User: The target is the PRC barrel domain of ribosome maturation factor RimM from Heliobacterium modesticaldum.

Target sequence: PDSYYHFQLEGLSVFTEAGERLGQIEEILETGSNDVYVVRQASPPGEVLIPALKSVVLKVDLAAGTMTVRLPDGL

Starting antibody Fv, numbered sequentially along each chain: VH: EVQLVQSGAEVKKPGESLKISCKGSGYDFAGSPHGWVRQMPGKGLEWMGLILPGYDMTEYSPSFQGQVTISADKSITTAYLQWSSLKASDTAMYYCARINLPLARALDSWGQGTLVTVSS VL: DIVMTQTPLSSPVTLGQPASISCRSSQSLQDKFGTNFLSWLQQRPGQPPRLLIYEGSKRFSGVPDRFSGSGAGTDFTLKISRVEAEDVGVYYCMQSFTALFTFGGGTKVEIK

Modelled complex:
Amino acid sequence: PDSYYHFQLEGLSVFTEAGERLGQIEEILETGSNDVYVVRQASPPGEVLIPALKSVVLKVDLAAGTMTVRLPDGL
Amino acid sequence: EVQLVQSGAEVKKPGESLKISCKGSGYDFAGSPHGWVRQMPGKGLEWMGLILPGYDMTEYSPSFQGQVTISADKSITTAYLQWSSLKASDTAMYYCARINLPLARALDSWGQGTLVTVSS
Amino acid sequence: DIVMTQTPLSSPVTLGQPASISCRSSQSLQDKFGTNFLSWLQQRPGQPPRLLIYEGSKRFSGVPDRFSGSGAGTDFTLKISRVEAEDVGVYYCMQSFTALFTFGGGTKVEIK
Repeated sequence: PDSYYHFQLEGLSVFTEAGERLGQIEEILETGSNDVYVVRQASPPGEVLIPALKSVVLKVDLAAGTMTVRLPDGL
Repeated sequence: EVQLVQSGAEVKKPGESLKISCKGSGYDFAGSPHGWVRQMPGKGLEWMGLILPGYDMTEYSPSFQGQVTISADKSITTAYLQWSSLKASDTAMYYCARINLPLARALDSWGQGTLVTVSS
Repeated sequence: DIVMTQTPLSSPVTLGQPASISCRSSQSLQDKFGTNFLSWLQQRPGQPPRLLIYEGSKRFSGVPDRFSGSGAGTDFTLKISRVEAEDVGVYYCMQSFTALFTFGGGTKVEIK
């Protein structure tokens, strides 16, 4: 259905709805509720935490190797 | 200047509810994760959990899951820690701290602490 | 859970002499880019903790250069080159490698 194994998600490039690249999923932090994707980019170095919520993760395209996310206002 | 200002000390009886606060200023509150840390009298630091205020998403340490509620109101840049029914064993100092992602998730800014005393 | 083991438990030091604190983790805190998710905190008597060192070795803003961190992976050391009276307090290592942060047990530094 709408769940994925971690190995399918690690390495995906993560983009905002506007097309801004946030980085690549490097790690998935398992929690008691929703997983949190650790999205990193090397240049410039940075880390963004993306919770695996339906309102946030809009699209996963395994063939293209991408994930599209909606960031809340003020981020 | 980055600041975290916590609500004042509390003296409570077992079974009472309590909600303590942590107001952040001088930084992007919604984009910064925040954590809560307990320090029982004479003891070390214990991680309680965190919140991502922009997403209103929490993660709890297993020891605190179901024991407390972490929440935030990003419109007033405030994080909260609350109990529905306090126990004497909840007597401790409680700190909030900002998680600084660029600094390898270090806790770079701390509130002054809120002392909670629960006694019959 | 990642277990953080600090030694010594107590470090009485003559004023002006060095102090050295060890922190060992039950698994590596280093990611594939070489970043160590290890911090050192200082808690002076009656005060909240404050950040001293991040990434194992980087001094946080405003921290005197007598504080230095070294190590990688599972073994980390905090050194104070010349202990001053204001350095009295408890020092904690902390890992932020996983979402379940954990602290070392603390090392009390005091003037003897």

All structures and binding effects here are computed predictions, with no experimental test behind them.

What does heavy-chain Tyr55→Met do? This CDR-H2 tyrosine rests against the target's Pro51, Val56, Pro72 and Leu75.

Model: Predicted binding is weaker. The model cannot place this mutant reliably, so its contacts are unknown, but a flexible methionine may cover that nonpolar patch less well than a ring.

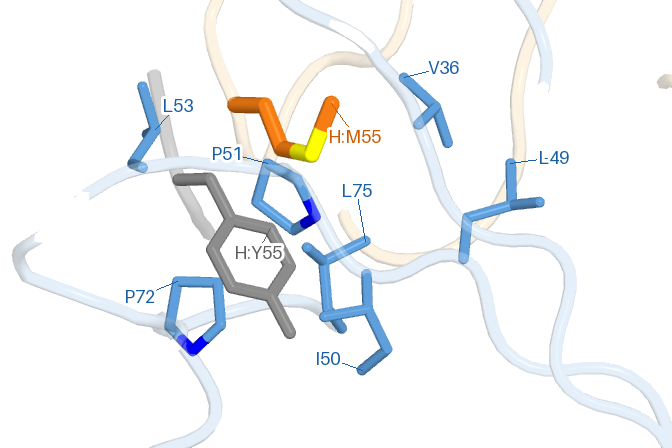
Heavy-chain Tyr55→Met, with the old side chain gray, the new one orange and target residues, including Pro51, Pro72 and Leu75, blue. The close-ups each come from a single predicted structure, whose polar contacts are dashed; only those that persist from model to model count as bonds in the text.

User: Nearby, heavy-chain Leu52 touches target Pro51. What about Leu52→Tyr?

Model: This mutant is less likely to bind, by the model. No dependable structure emerges, so crowding by the larger ring is only a guess.

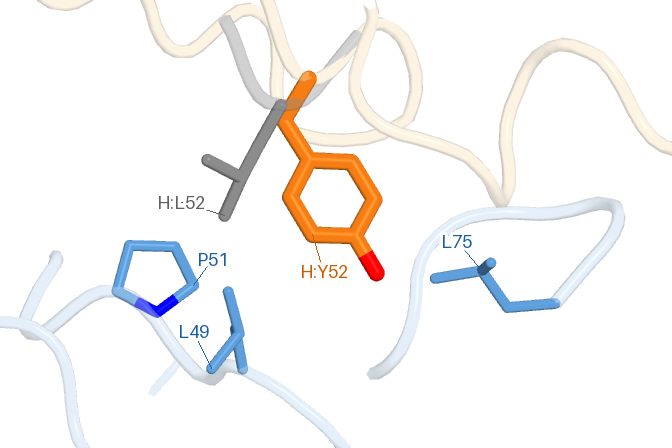
Heavy-chain Leu52→Tyr beside target Leu49, Pro51 and Leu75.

User: And heavy-chain Met57→Phe? The methionine lies against target Asn34, Val36 and Pro51.

Model: The mutation is predicted to stabilize the complex and joins the running best. Phenylalanine keeps those contacts and adds target Leu53, while heavy-chain Leu52 reaches target Leu49. A broad, rigid ring probably fills this surface better.

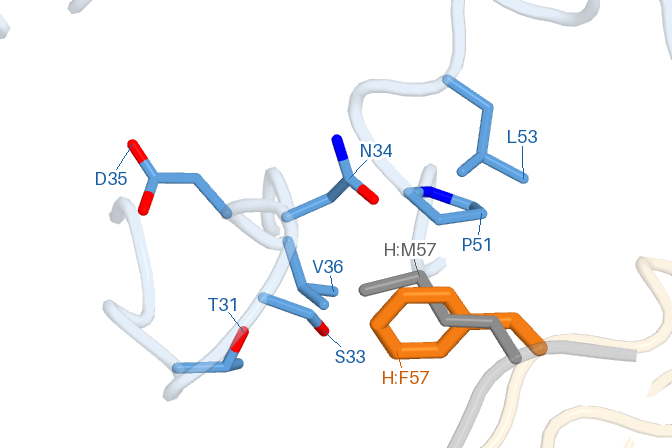
Heavy-chain Met57→Phe with target Asn34, Val36, Pro51 and Leu53.

User: In CDR-L3, light-chain Ala99 only grazes target Glu30 and Thr31. How does Ala99→Tyr fare?

Model: Predicted binding is about the same, so alanine stays. Tyrosine meets target Leu29 and Leu49, but accommodating its bulk or hydroxyl may offset that gain.

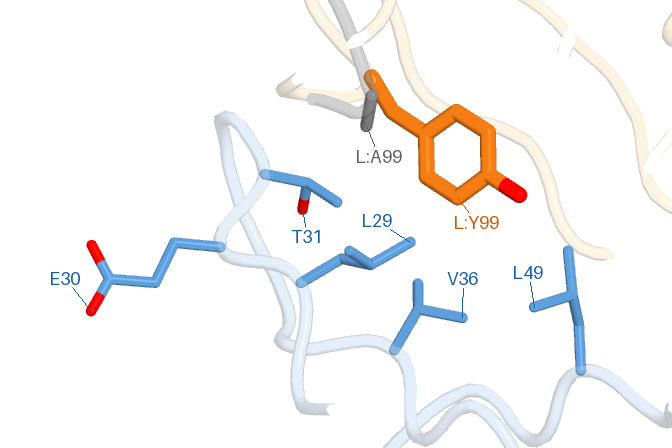
Light-chain Ala99→Tyr near target Leu29, Thr31 and Leu49.

User: What of heavy-chain Gly54→Tyr, where glycine just brushes target Pro72 and Leu75?

Model: It is predicted to destabilize the complex. Tyrosine contacts target Leu71, Pro72 and Leu75 and hydrogen-bonds to the Pro72 backbone. However, heavy-chain Leu52 and Tyr55 lose target Pro51 and Leu75 respectively, and heavy-chain Lys74 loses its hydrogen bond to the target's Asp73 backbone. The ring seems to displace its neighbors.

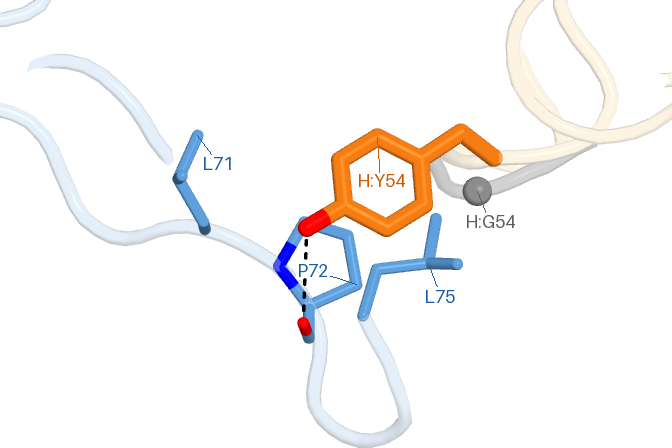
Heavy-chain Gly54→Tyr beside target Leu71, Pro72 and Leu75.

User: And heavy-chain Gly54→Trp, at that same lightly touching glycine?

Model: Predicted binding is again weaker, and glycine stays. Tryptophan covers target Pro72 and Leu75, but heavy-chain Tyr55 trades target Leu75 for Leu71, and the heavy-chain Lys74 hydrogen bond disappears. Both mutants suggest there is little room here.

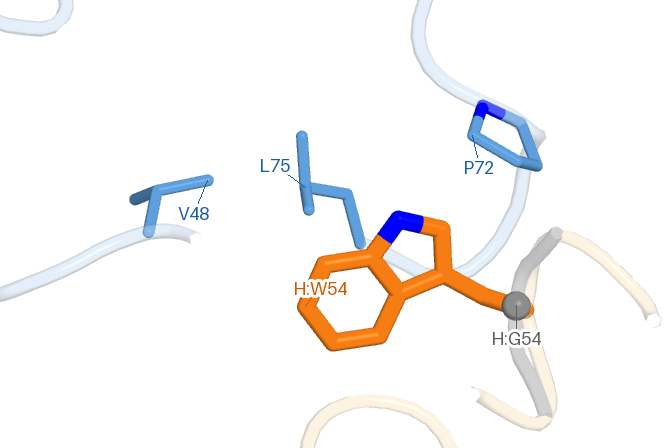
Heavy-chain Gly54→Trp with target Val48, Pro72 and Leu75.

User: Light-chain Phe37, in CDR-L1, makes marginal contact with target Glu27. What follows from Phe37→Ala?

Model: By the model, binding becomes less likely. Alanine has no lasting target contact, though heavy-chain Glu59 picks up target Gly32. The contacts hardly explain the result; perhaps the ring supports the antibody's own loops.

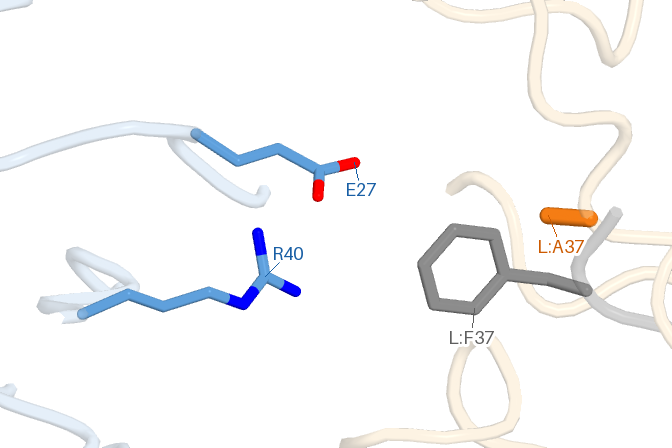
Light-chain Phe37→Ala near target Glu27 and Arg40.

User: Back at light-chain Ala99, on the edge of target Glu30 and Thr31, what does Ala99→Leu do?

Model: Predicted binding is stronger, making this the running best. Leucine nestles against target Leu29 and Val36. Heavy-chain Arg105 gains a salt bridge to target Glu47 and leaves target Leu29, while heavy-chain Glu59 loses a hydrogen bond to target Ser33. Leucine apparently reaches a nonpolar patch that alanine misses and fits it better than tyrosine.

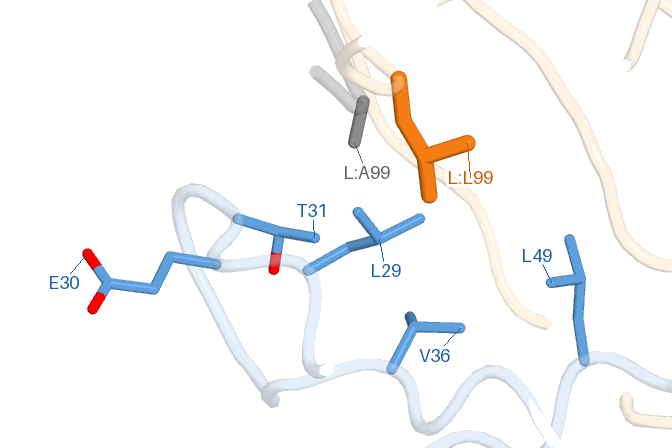
Light-chain Ala99→Leu with target Leu29, Val36 and Leu49.

User: Light-chain Phe33 leans on target Glu26. What about Phe33→Trp?

Model: The model sees little difference, and phenylalanine remains. Tryptophan touches the same glutamate, so its larger ring seems to add nothing.

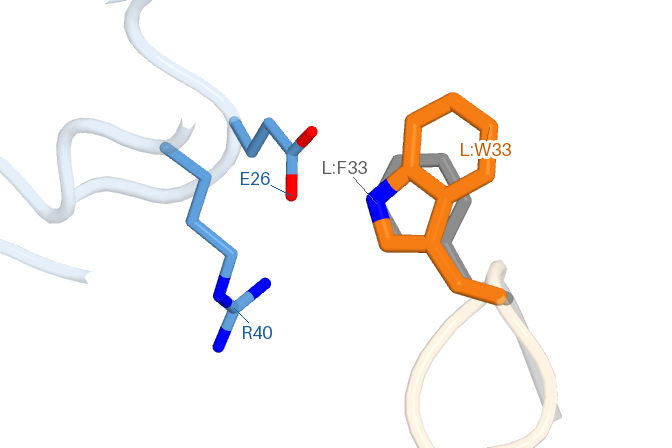
Light-chain Phe33→Trp beside target Glu26 and Arg40.

User: How about heavy-chain Tyr55→Lys, replacing the ring that spans target Pro51, Val56, Pro72 and Leu75?

Model: Predicted binding is far weaker. Lysine contacts only target Leu49 and Pro51. The heavy-chain Lys74 bond to target Asp73 also goes, as does the salt bridge from heavy-chain Arg105 to target Glu27. Like methionine, lysine lacks a broad ring, and its charge probably suits this hydrophobic patch poorly.

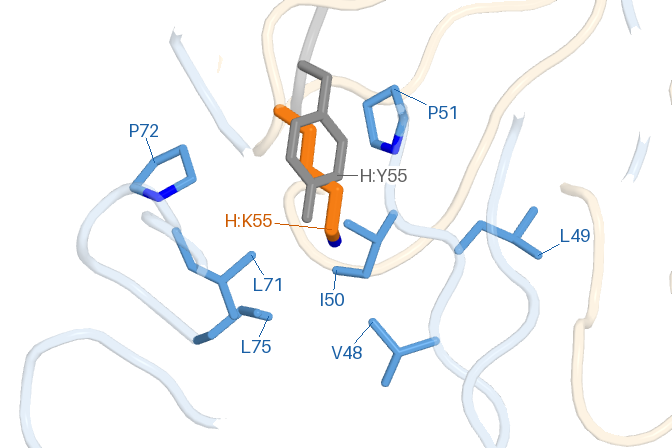
Heavy-chain Tyr55→Lys among target Leu49, Pro51, Pro72 and Leu75.

User: In CDR-H3, heavy-chain Pro102 has no consistent target contact. What happens with Pro102→Gln?

Model: The mutant is more likely to bind, by the model, and becomes the running best. Glutamine hydrogen-bonds to the backbone of target Glu47, in a strand. Proline cannot donate a hydrogen bond, which may explain the gain.

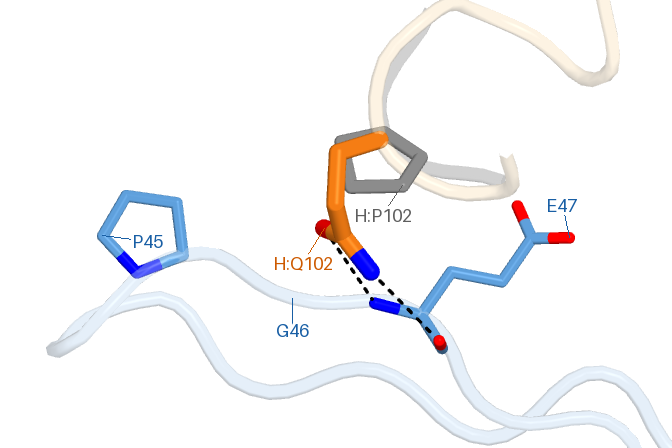
Heavy-chain Pro102→Gln beside target Pro45, Gly46 and Glu47.

User: And heavy-chain Asp28→Asn in CDR-H1, where aspartate has no regular partner on the target?

Model: Predicted stability is essentially unchanged, so the mutation is left out. Asparagine skims target Gly74, and heavy-chain Glu59 loses a hydrogen bond to target Thr31. The position looks peripheral.

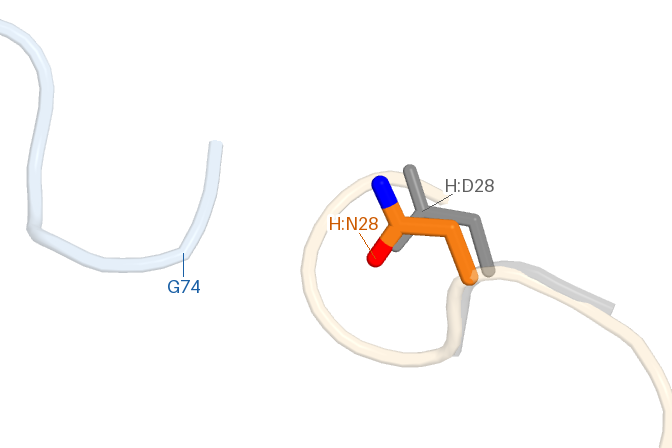
Heavy-chain Asp28→Asn near target Gly74.

User: Heavy-chain Phe57 now sits on target Asn34, Val36 and Pro51. What does Phe57→Ile do?

Model: It is predicted to destabilize the complex greatly. Isoleucine touches target Pro51 and Leu53 but misses Asn34 and Val36. Heavy-chain Leu52 also loses target Pro51, and light-chain Leu99 loses target Val36. Hydrophobicity alone seems insufficient, since this short, branched chain lacks the reach of methionine or phenylalanine.

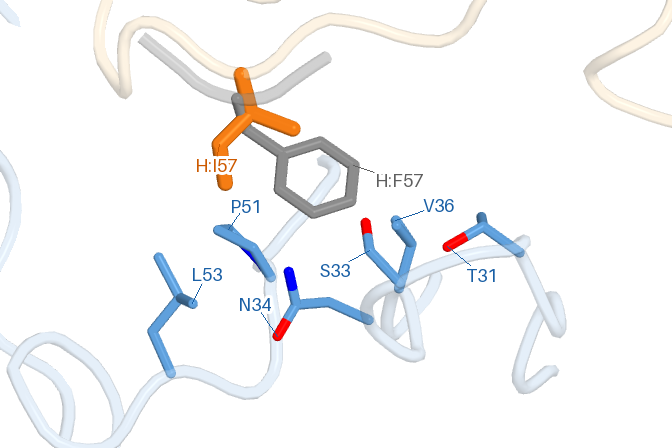
Heavy-chain Phe57→Ile with target Asn34, Val36, Pro51 and Leu53.

User: What about heavy-chain Gln102→Arg, given glutamine's bond to the target's Glu47 backbone?

Model: The two are about equally likely to bind, by the model, and glutamine stays. Arginine bonds to the target's Pro45 backbone instead, while heavy-chain Glu59 loses its bond to target Thr31. One backbone hydrogen bond plausibly substitutes for the other.

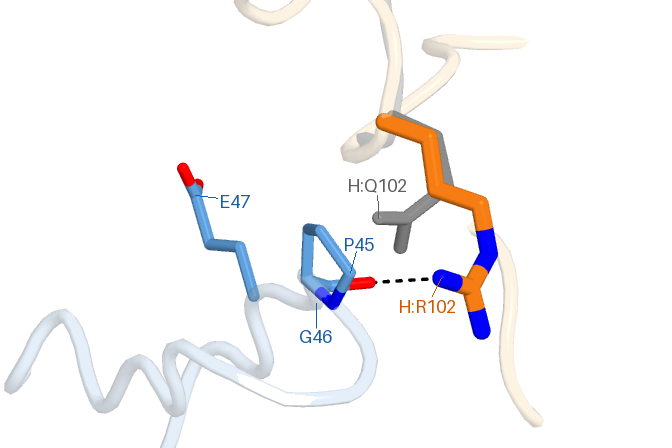
Heavy-chain Gln102→Arg beside target Pro45, Gly46 and Glu47.

User: Light-chain Lys58, in CDR-L2, makes no sustained target contact. How does Lys58→Thr compare?

Model: Predicted binding holds level, so lysine is retained. Threonine does not engage the target either. Elsewhere, heavy-chain Leu101 gains target Val48, light-chain Lys32 bonds to the target's Glu26 backbone, and heavy-chain Glu59 loses its bond to target Thr31, with no apparent net effect.

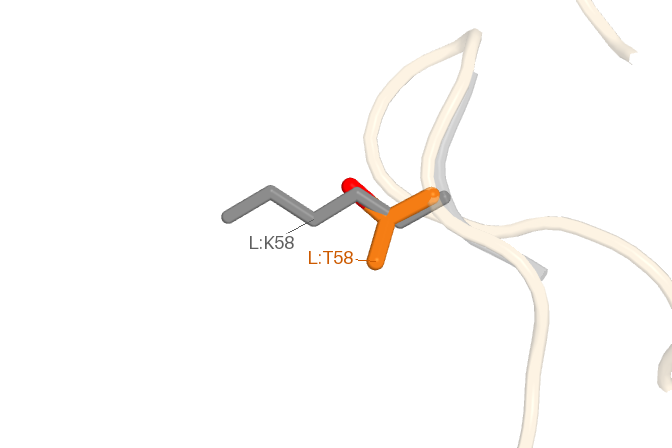
Light-chain Lys58→Thr, with no target residue near enough to draw.

User: Light-chain Asp31, in CDR-L1, forms a salt bridge with target Arg40. What does Asp31→Asn do?

Model: Predicted binding is stronger, and the mutation enters the running best. Asparagine gives up the bridge but lies against target Glu27 and hydrogen-bonds to it. Heavy-chain Leu101 gains target Val48, and heavy-chain Arg105 settles against target Glu47, no longer close to the similarly charged target Arg40. Heavy-chain Glu59 loses its bond to target Thr31. Removing a negative charge beside target Glu26 and Glu27 probably outweighs the losses.

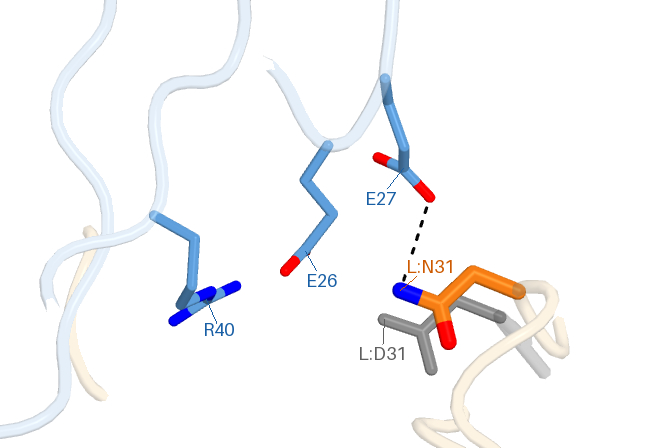
Light-chain Asp31→Asn with target Glu26, Glu27 and Arg40.

User: Which design ranks highest overall?

Model: The one carrying heavy-chain Met57→Phe + Pro102→Gln and light-chain Asp31→Asn + Ala99→Leu. Its predicted binding is far stronger than the starting design's, and its interface is modeled with confidence.

Final sequence: VH: EVQLVQSGAEVKKPGESLKISCKGSGYDFAGSPHGWVRQMPGKGLEWMGLILPGYDFTEYSPSFQGQVTISADKSITTAYLQWSSLKASDTAMYYCARINLQLARALDSWGQGTLVTVSS VL: DIVMTQTPLSSPVTLGQPASISCRSSQSLQNKFGTNFLSWLQQRPGQPPRLLIYEGSKRFSGVPDRFSGSGAGTDFTLKISRVEAEDVGVYYCMQSFTLLFTFGGGTKVEIK

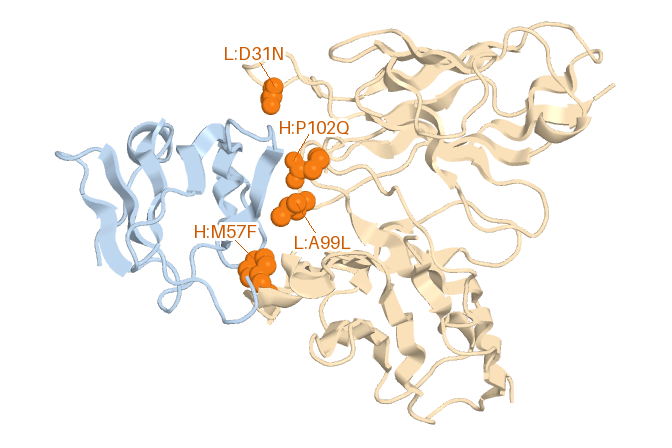
The whole final complex, with the target pale blue, the binder pale orange and side chains that differ from the start as orange spheres.

User: What does this target want from a binder?

Model: The predictions favor aromatic rings at heavy-chain positions 55 and 57, around target Pro51: tyrosine toward Val56, Pro72 and Leu75, and phenylalanine toward Asn34 and Val36. Leucines extend this nonpolar cover, with heavy-chain Leu52 and Leu101 on target Leu49 and light-chain Leu99 on target Leu29 and Val36.

At the polar edge, they favor a hydrogen-bond donor at heavy-chain position 102 for the target's backbone, and neutral asparagine over aspartate at light-chain position 31. The best model also retains heavy-chain Arg105 bridging target Glu27 and Glu47, and heavy-chain framework Lys74 bonded to the target's Asp73 backbone.

They argue against large rings at heavy-chain positions 52 and 54, and against removing the rings of heavy-chain Tyr55, heavy-chain Phe57 or light-chain Phe37.